# Mutations in a minibinder against a dinitrogenase iron-molybdenum cofactor biosynthesis protein

The binder-covered surface of the target, a dinitrogenase iron-molybdenum cofactor biosynthesis protein from Ruminococcus, comprised an exposed strand edge, the loop after it and the flanking helices. All structures were computed, and every statement about binding came from evaluating the modelled interfaces rather than from measurement.

Target sequence: MSQYRIAVATADGHKVDQHFGSASRFDIYRIEDDVSAKEKTISFGNQEGCSGDHRGAEARLELVENCQYVIAARIGSRIQRYFETQRKKYFEMPGSDTDYVIEKIVEYRKRSK

Starting binder sequence: MTRTRDGNDITYRFELIDSKGRDVTAFFTIRFDDNGEFMRARYRSSSYEFENEIESFLFSVLDQ

Folding the sequences together gives this model.
């Protein structure tokens, strides 16, 4: 079965414009048999319910745990090392169009089979 | 364009001229693991005017 997920740090769902560690939104794409679909959008930072709670990189790492690819404008060096130990692939591509990068990753994976 | 290798990292450097006649330097670094499998890509530039063209080049390199 050919299934994987791509996480994109994006404020507006169109541009890769967010730092991974402080991103306000992630879009999660599921690719199944080389067909991509946005599975869900997850928001951070402005949620109510826990006064004074600090949401760190750990919450964002949990969010992308099941993603094989992570795309952001920037990823801190500590998180990069962690991704590499987990064999997660990642792209720092500030300003890129989300749809374009997803399409290219799908094409790359098709040829790697 | 110039291409340099440092261990498992390959960096492509581009010298371009933007729509206003200004010099732009862009870097694209790809890391491969010890098995030759892609691990990460990083794009840095003094101007992001050419990002789609440089992204297309990245993915053409990954296809090799």
């Amino acid at each position: 079965m050919s299934q994987y997920r791509i996480a994109v740090a994006t404020a507006d769902g169109h541009k890769v414009d967010q730092h991974f560690g402080s991103a306000s939104r992630f879009d999660i794409y599921r690719i199944e048999d080389d067909v991509s679909a946005k599975e869900k959008t997850i928001s951070f930072g402005n949620q109510e319910g826990c006064s004074g709670d600090h949401r760190g990189a750990e919450a964002r790492l949990e969010l992308v745990e099941n993603c094989q690819y992570v795309i952001a404008a920037r990823i801190g060096s500590r998180i990069q090392r962690y991704f590499e130990t987990q064999r997660k692939k990642y792209f720092e591509m500030p300003g890129s169009d989300t749809d374009y990068v997803i399409e290219k990753i799908v094409e790359y994976r098709k040829r790697s089979k | 364009m110039t291409r340099t290798r440092d261990g498992n990292d390959i960096t492509y450097r581009f010298e371009l001229i933007d729509s206003k006649g200004r010099d732009v330097t862009a870097f694209f670094t790809i890391r491969f693991d010890d098995n030759g499998e892609f691990m990460r890509a990083r794009y840095r530039s003094s101007s992001y005017e050419f990002e789609n063209e440089i992204e297309s080049f990245l993915f053409s390199v990954l296809d090799q």

The fourth strand of the 64-residue binder paired with the target's strand, through backbone hydrogen bonds from binder Met39, Ala41 and Tyr43 to target Tyr90 and Glu92. The binder's helix lay across target Phe91, Met93 and the helix bearing Tyr100 and Tyr108. Each round tested a mutation on the incumbent, the best design up to that point.

## Round 1: Ala41Trp

Ala41Trp, in the binder's fourth strand, was predicted to impair binding severely. Alanine had made backbone hydrogen bonds with target Tyr90 and Glu92 and rested against Phe91, whereas the variant could not be placed reliably. The bulky indole probably did not fit where the strands had to approach closely.

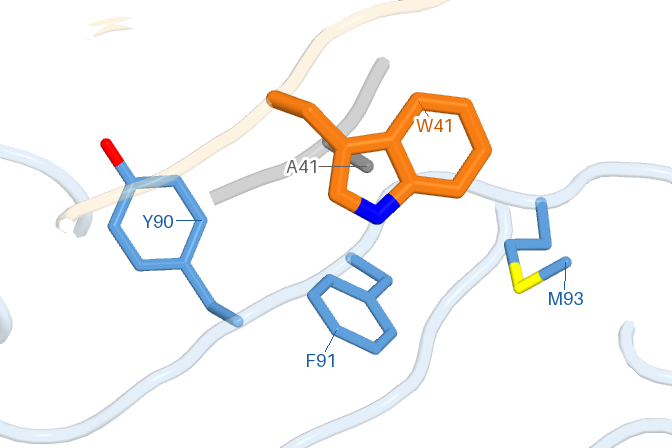
Ala41Trp is shown with the old side chain in gray, the new one in orange, and target Tyr90, Phe91 and Met93 in blue. These views use one predicted model apiece and draw its polar contacts as dashes; the discussion ignores those that don't recur across predictions.

## Round 2: Tyr43Gln

With Tyr43Gln, farther along that strand, predicted binding was essentially unchanged. Glutamine kept the backbone hydrogen bond to target Glu92, which required no particular side chain, although binder Leu58 lost contact with target Phe91. The starting design remained the incumbent.

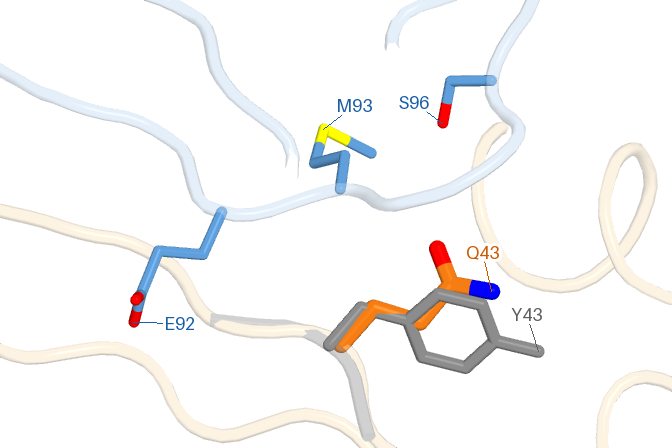
Tyr43Gln is shown with target Glu92, Met93 and Ser96.

## Round 3: Leu62Lys

Leu62Lys, near the end of the binder's helix, was predicted to weaken binding. Leucine had lain against target Tyr108, and with lysine the binding arrangement became uncertain. A charged side chain was presumably a poorer partner for the aromatic ring than a branched hydrocarbon.

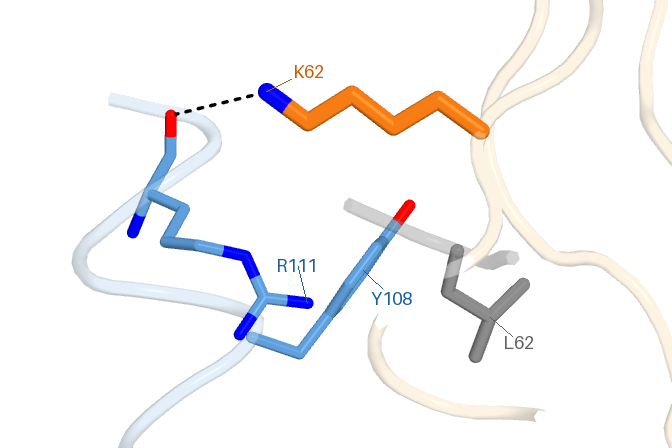
Leu62Lys appears beside target Tyr108 and Arg111.

## Round 4: Arg40Glu

Predicted binding was greatly reduced by Arg40Glu, in the fourth strand. Arginine had leaned on target Tyr90, but the variant yielded no dependable model of the complex. The charge reversal may have brought repulsion from nearby acidic target residues such as Glu84.

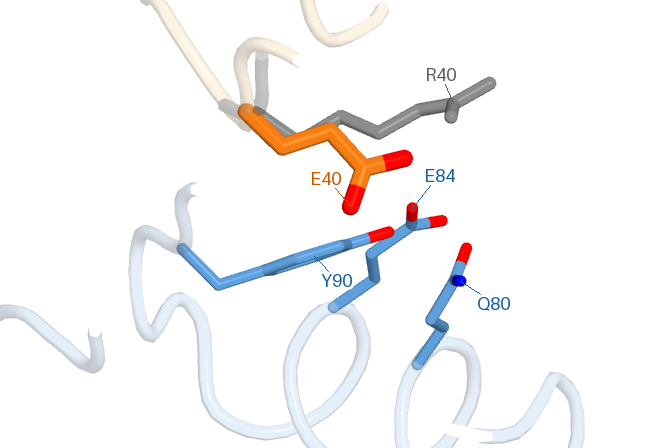
The Arg40Glu variant is laid onto the earlier design's pose, with target Gln80, Glu84 and Tyr90.

## Round 5: Glu37Tyr

The binder loop mutation Glu37Tyr was predicted to impair binding. Glutamate had only grazed target Lys89, yet tyrosine left the binder's placement in doubt. So faint a contact did not explain the result, although a loose attraction to the lysine may have been lost.

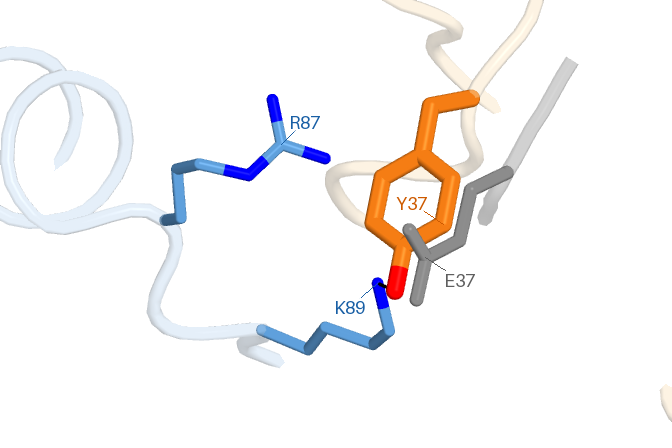
Glu37Tyr is drawn with target Arg87 and Lys89.

## Round 6: Phe38Tyr

Phe38Tyr, at the next loop position, was predicted to weaken binding sharply. Phenylalanine had nestled against target Lys89 and Phe91 while its backbone hydrogen-bonded to Lys89. The variant could not be docked with any certainty, suggesting that the site had no room or polar partner for an added hydroxyl. The starting design was again retained.

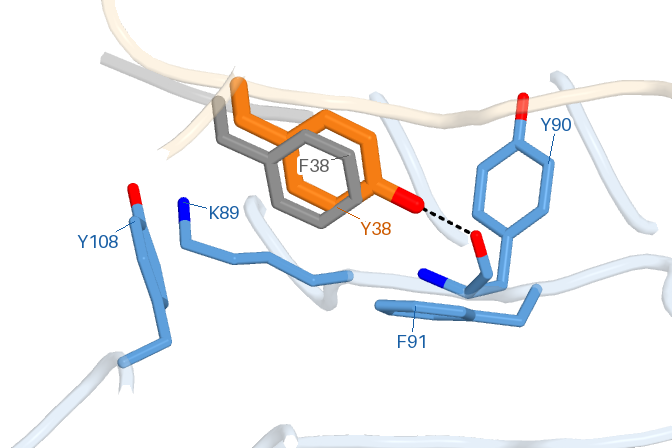
Phe38Tyr is shown among target Lys89, Tyr90, Phe91 and Tyr108.

## Round 7: Glu51His

Glu51His, in the binder's helix, was predicted to improve binding and was carried forward. Glutamate had merely skimmed target Lys15 and the loop from Pro94 to Ser96. Histidine settled against Gly95 and Ser96 of that loop and hydrogen-bonded to Ser96, so a largely neutral ring seemed to suit it better. The gain came despite lost packing of binder Tyr48, Glu55 and Leu58 against target Pro94, Ser96 and Phe91, respectively.

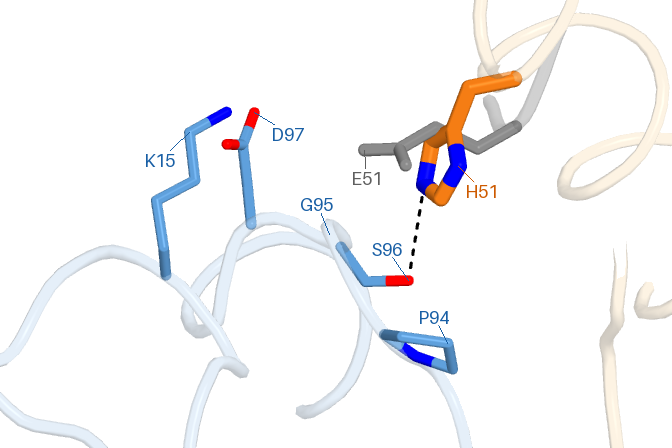
Glu51His appears with target Lys15, Pro94, Gly95, Ser96 and Asp97.

## Round 8: Asp63Glu

Asp63Glu, at the end of the binder's helix, left predicted binding about the same and was not kept. Aspartate had formed a salt bridge with target Arg111. The longer glutamate still touched Arg111 but lost the bridge and approached the like-charged target Glu107. Binder Arg44 also lost its bridge to target Glu92, which suggested that neither ion pair was decisive.

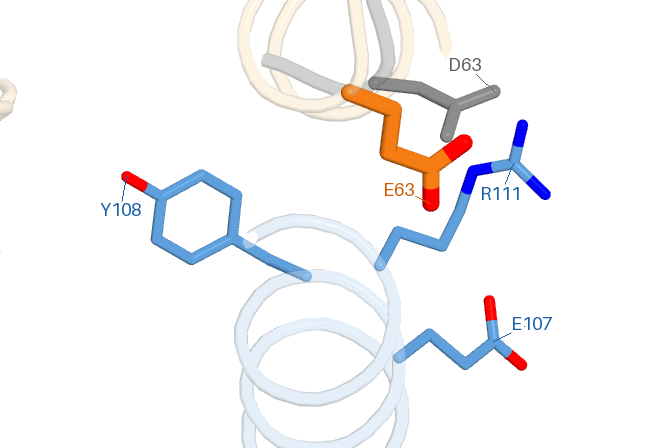
Asp63Glu is shown beside target Glu107, Tyr108 and Arg111.

## Round 9: Arg40Met

Arg40Met was predicted to strengthen binding, and it joined His51 in the incumbent. Methionine lay against target Tyr90 as arginine had, so the contacts alone did not account for the gain. Given the earlier result with glutamate, an uncharged residue may have been easier to accommodate beside this ring than either charge.

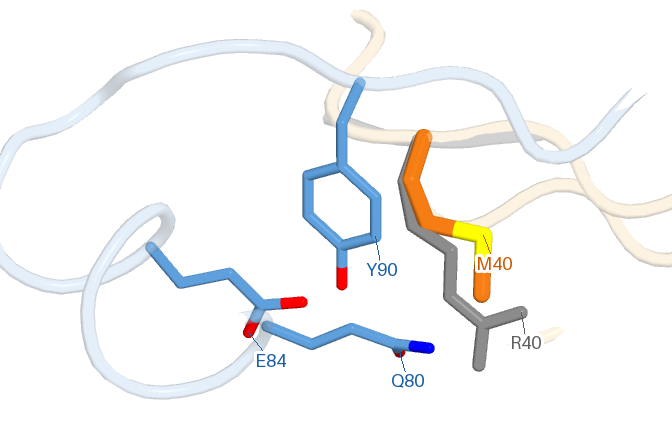
Arg40Met is drawn with target Gln80, Glu84 and Tyr90.

## Round 10: His51Leu

Predicted binding was little altered by His51Leu, and histidine stayed. Leucine kept the contact with target Gly95 but neither touched nor hydrogen-bonded to Ser96. Elsewhere, binder Tyr43 gained contacts with target Met93 and Pro94, including a hydrogen bond to the Pro94 backbone, while binder Arg42 lost a hydrogen bond to target Gln80. These shifts may have balanced, or covering Gly95 without a negative charge may have mattered more than bonding to Ser96.

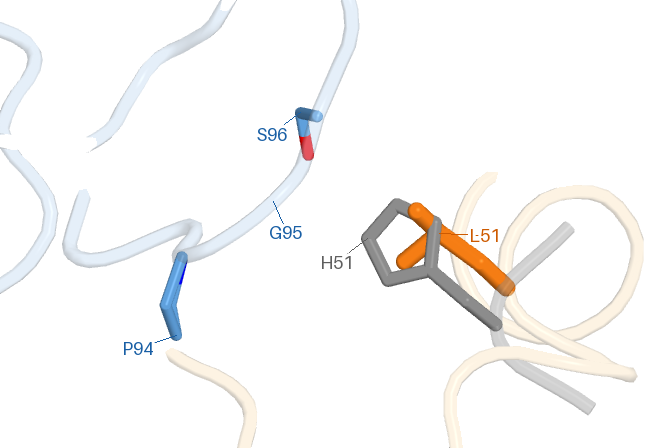
His51Leu is shown with target Pro94, Gly95 and Ser96.

## Round 11: Phe59Ile

Phe59Ile, in the binder's helix, was predicted to weaken binding and was set aside. The phenyl ring had spanned target Phe91, Tyr100 and Lys104, whereas isoleucine reached only Lys104 and was probably too short to fill the space. Binder Arg44 also lost contact with target Arg74. A new hydrogen bond from binder Arg31 to target Tyr90 and contact between binder Tyr43 and target Met93 did not compensate.

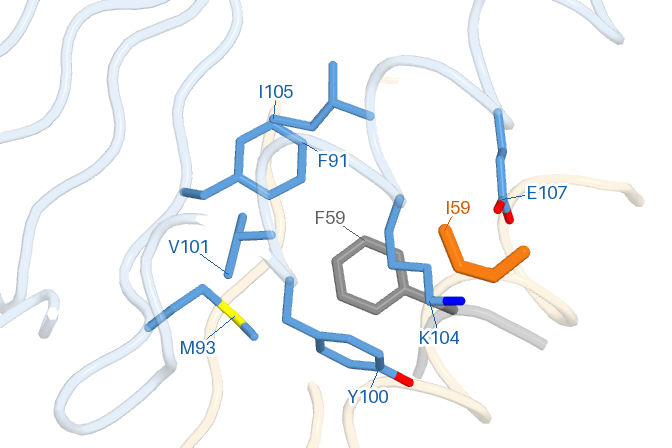
Phe59Ile appears among target residues including Phe91, Met93, Tyr100, Lys104 and Ile105.

## Round 12: Glu55Val

Predicted binding was improved by the helix mutation Glu55Val, which entered the incumbent. Glutamate had touched target Met93 and Tyr100 and hydrogen-bonded to Ser96. Valine gave up that bond but kept the packing and extended it to target Val101 and Lys104, consistent with a mostly nonpolar site preferring a hydrocarbon.

Around it, binder Phe28 and Tyr43 gained contact with target Met93, and binder Asn52 hydrogen-bonded to target Asp97. Binder His51 lost its hydrogen bond to target Ser96, and binder Phe59 its contact with target Tyr100.

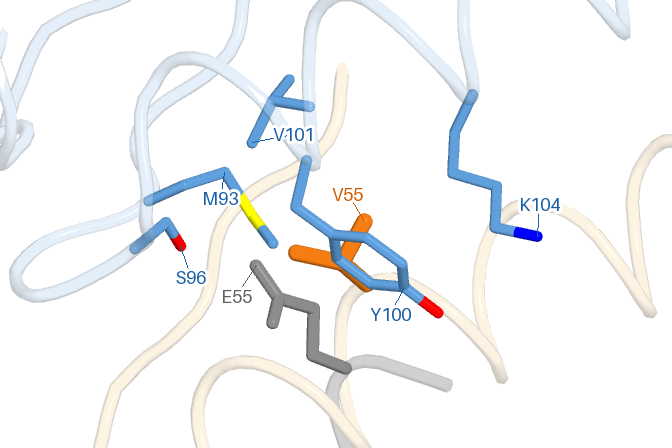
Glu55Val is drawn with target Met93, Ser96, Tyr100, Val101 and Lys104.

## Round 13: Phe28Leu

Phe28Leu, in the binder's third strand, was predicted to strengthen binding greatly and was adopted. Phenylalanine had touched target Met93, whereas leucine made no persistent contact with the target, and binder Ser56 lost a hydrogen bond to target Tyr100. These losses did not explain the improvement. Possibly the smaller side chain let the binder's sheet and helix settle more favorably around Met93.

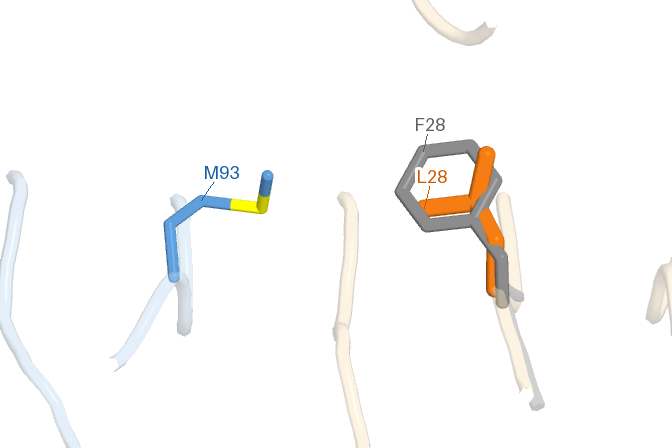
Phe28Leu is shown with target Met93.

## Round 14: Met39Tyr

With Met39Tyr, in the fourth strand, predicted binding was reduced, so methionine was retained. Tyrosine preserved both the contact with target Glu84 and the backbone hydrogen bond with Tyr90. Binder Phe38 gained contact with target Tyr108, but binder Asp33 lost its salt bridge to target Arg87. The rigid ring may have disturbed that edge of the interface more than flexible methionine did.

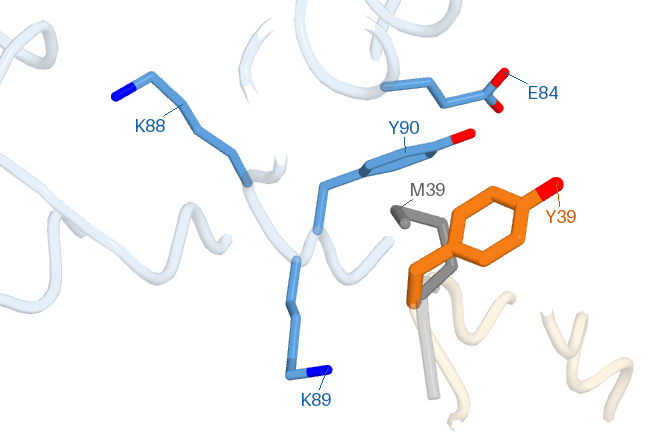
Met39Tyr appears beside target Glu84, Lys88, Lys89 and Tyr90.

## Round 15: Met40Gly

Met40Gly made no clear difference to predicted binding and was not carried forward. Glycine scarcely reached target Tyr90, binder Ala41 and Val55 lost their respective contacts with target Phe91 and Met93, and binder Arg31 approached the like-charged target Arg81. Since the side chain could be removed at little cost, methionine's earlier advantage probably owed more to the loss of arginine than to its own packing.

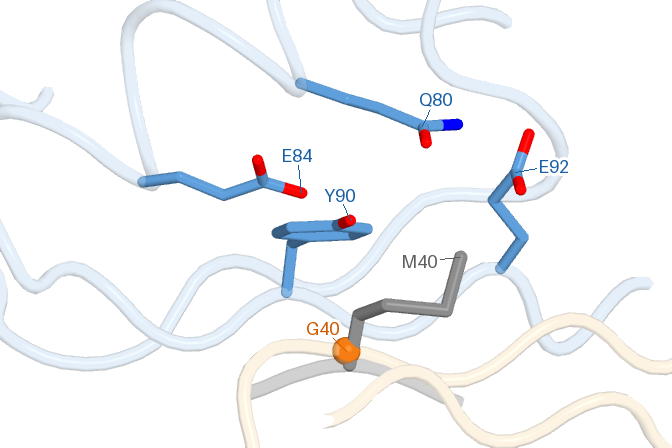
Met40Gly is shown with target Gln80, Glu84, Tyr90 and Glu92.

## Round 16: Ser56Glu

Predicted binding was effectively unchanged by Ser56Glu, in the binder's helix, and the incumbent stood. Serine and glutamate each made only glancing contact with target Tyr100. The position probably lay at the rim, where a new charge could remain in water.

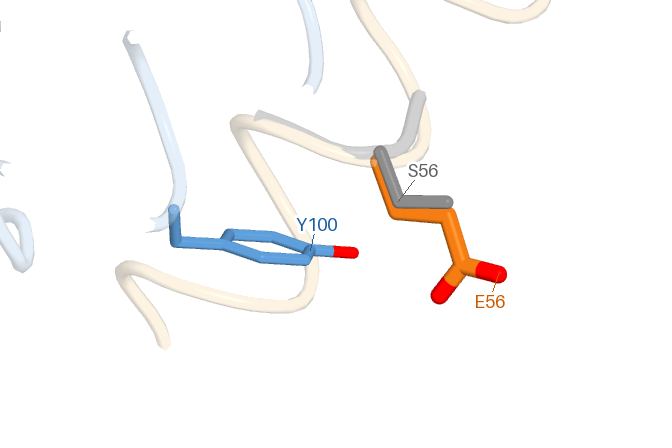
Ser56Glu is drawn beside target Tyr100.

## Round 17: Asp63Phe

Asp63Phe was predicted neither to improve nor to impair binding appreciably, and aspartate remained. Phenylalanine exchanged the salt bridge with target Arg111 for broader packing across Glu107, Tyr108 and Arg111, while binder Val55 lost contact with target Lys104. The added surface may have roughly offset those losses.

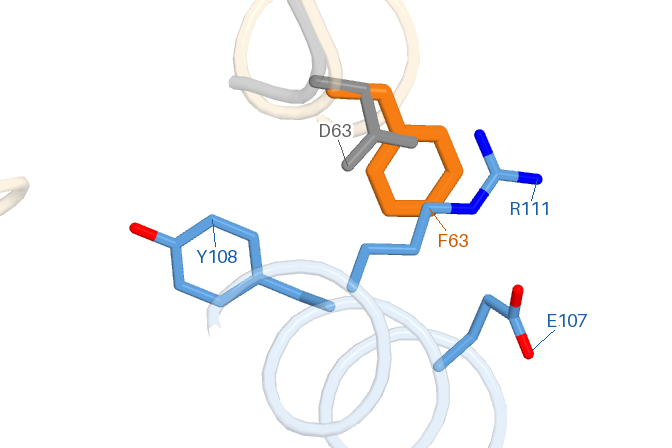
Asp63Phe appears with target Glu107, Tyr108 and Arg111.

## The best design

The top-ranked variant carried Phe28Leu/Arg40Met/Glu51His/Glu55Val. Its predicted binding was far stronger than that of the starting design, and its interface was modelled with confidence.

Final binder sequence: MTRTRDGNDITYRFELIDSKGRDVTAFLTIRFDDNGEFMMARYRSSSYEFHNEIVSFLFSVLDQ

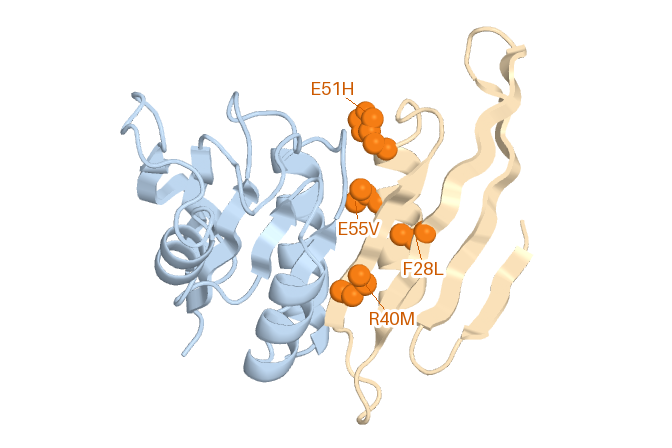
The whole final complex is shown with the target in pale blue, the binder in pale orange and the side chains that differ from the start as orange spheres.

## What the target wants from a binder

The predictions favored a binder strand, residues 39 to 43, paired backbone to backbone with target Tyr90 and Glu92. Along it they preferred small alanine to tryptophan at 41, methionine to tyrosine at 39, and an uncharged residue at 40. Just before the strand, binder position 38 was better served by phenylalanine than by tyrosine against target Lys89 and Phe91.

On the binder's helix, the models favored a nonpolar face: valine at 55 against target Met93, Tyr100 and Val101, phenylalanine at 59 reaching target Phe91, and leucine at 62 against target Tyr108. Histidine and leucine served about equally at binder position 51, beside target Gly95. Leucine was strongly preferred to phenylalanine at binder position 28, despite lacking a lasting target contact. Binder positions 43, 56 and 63 tolerated the substitutions tried.

The predictions argued most strongly against bulk at binder position 41, a negative charge at 40 and a ring hydroxyl at 38. They also disfavored tyrosine at 37 or 39, glutamate at 51 or 55, the shorter isoleucine at 59 and lysine at 62.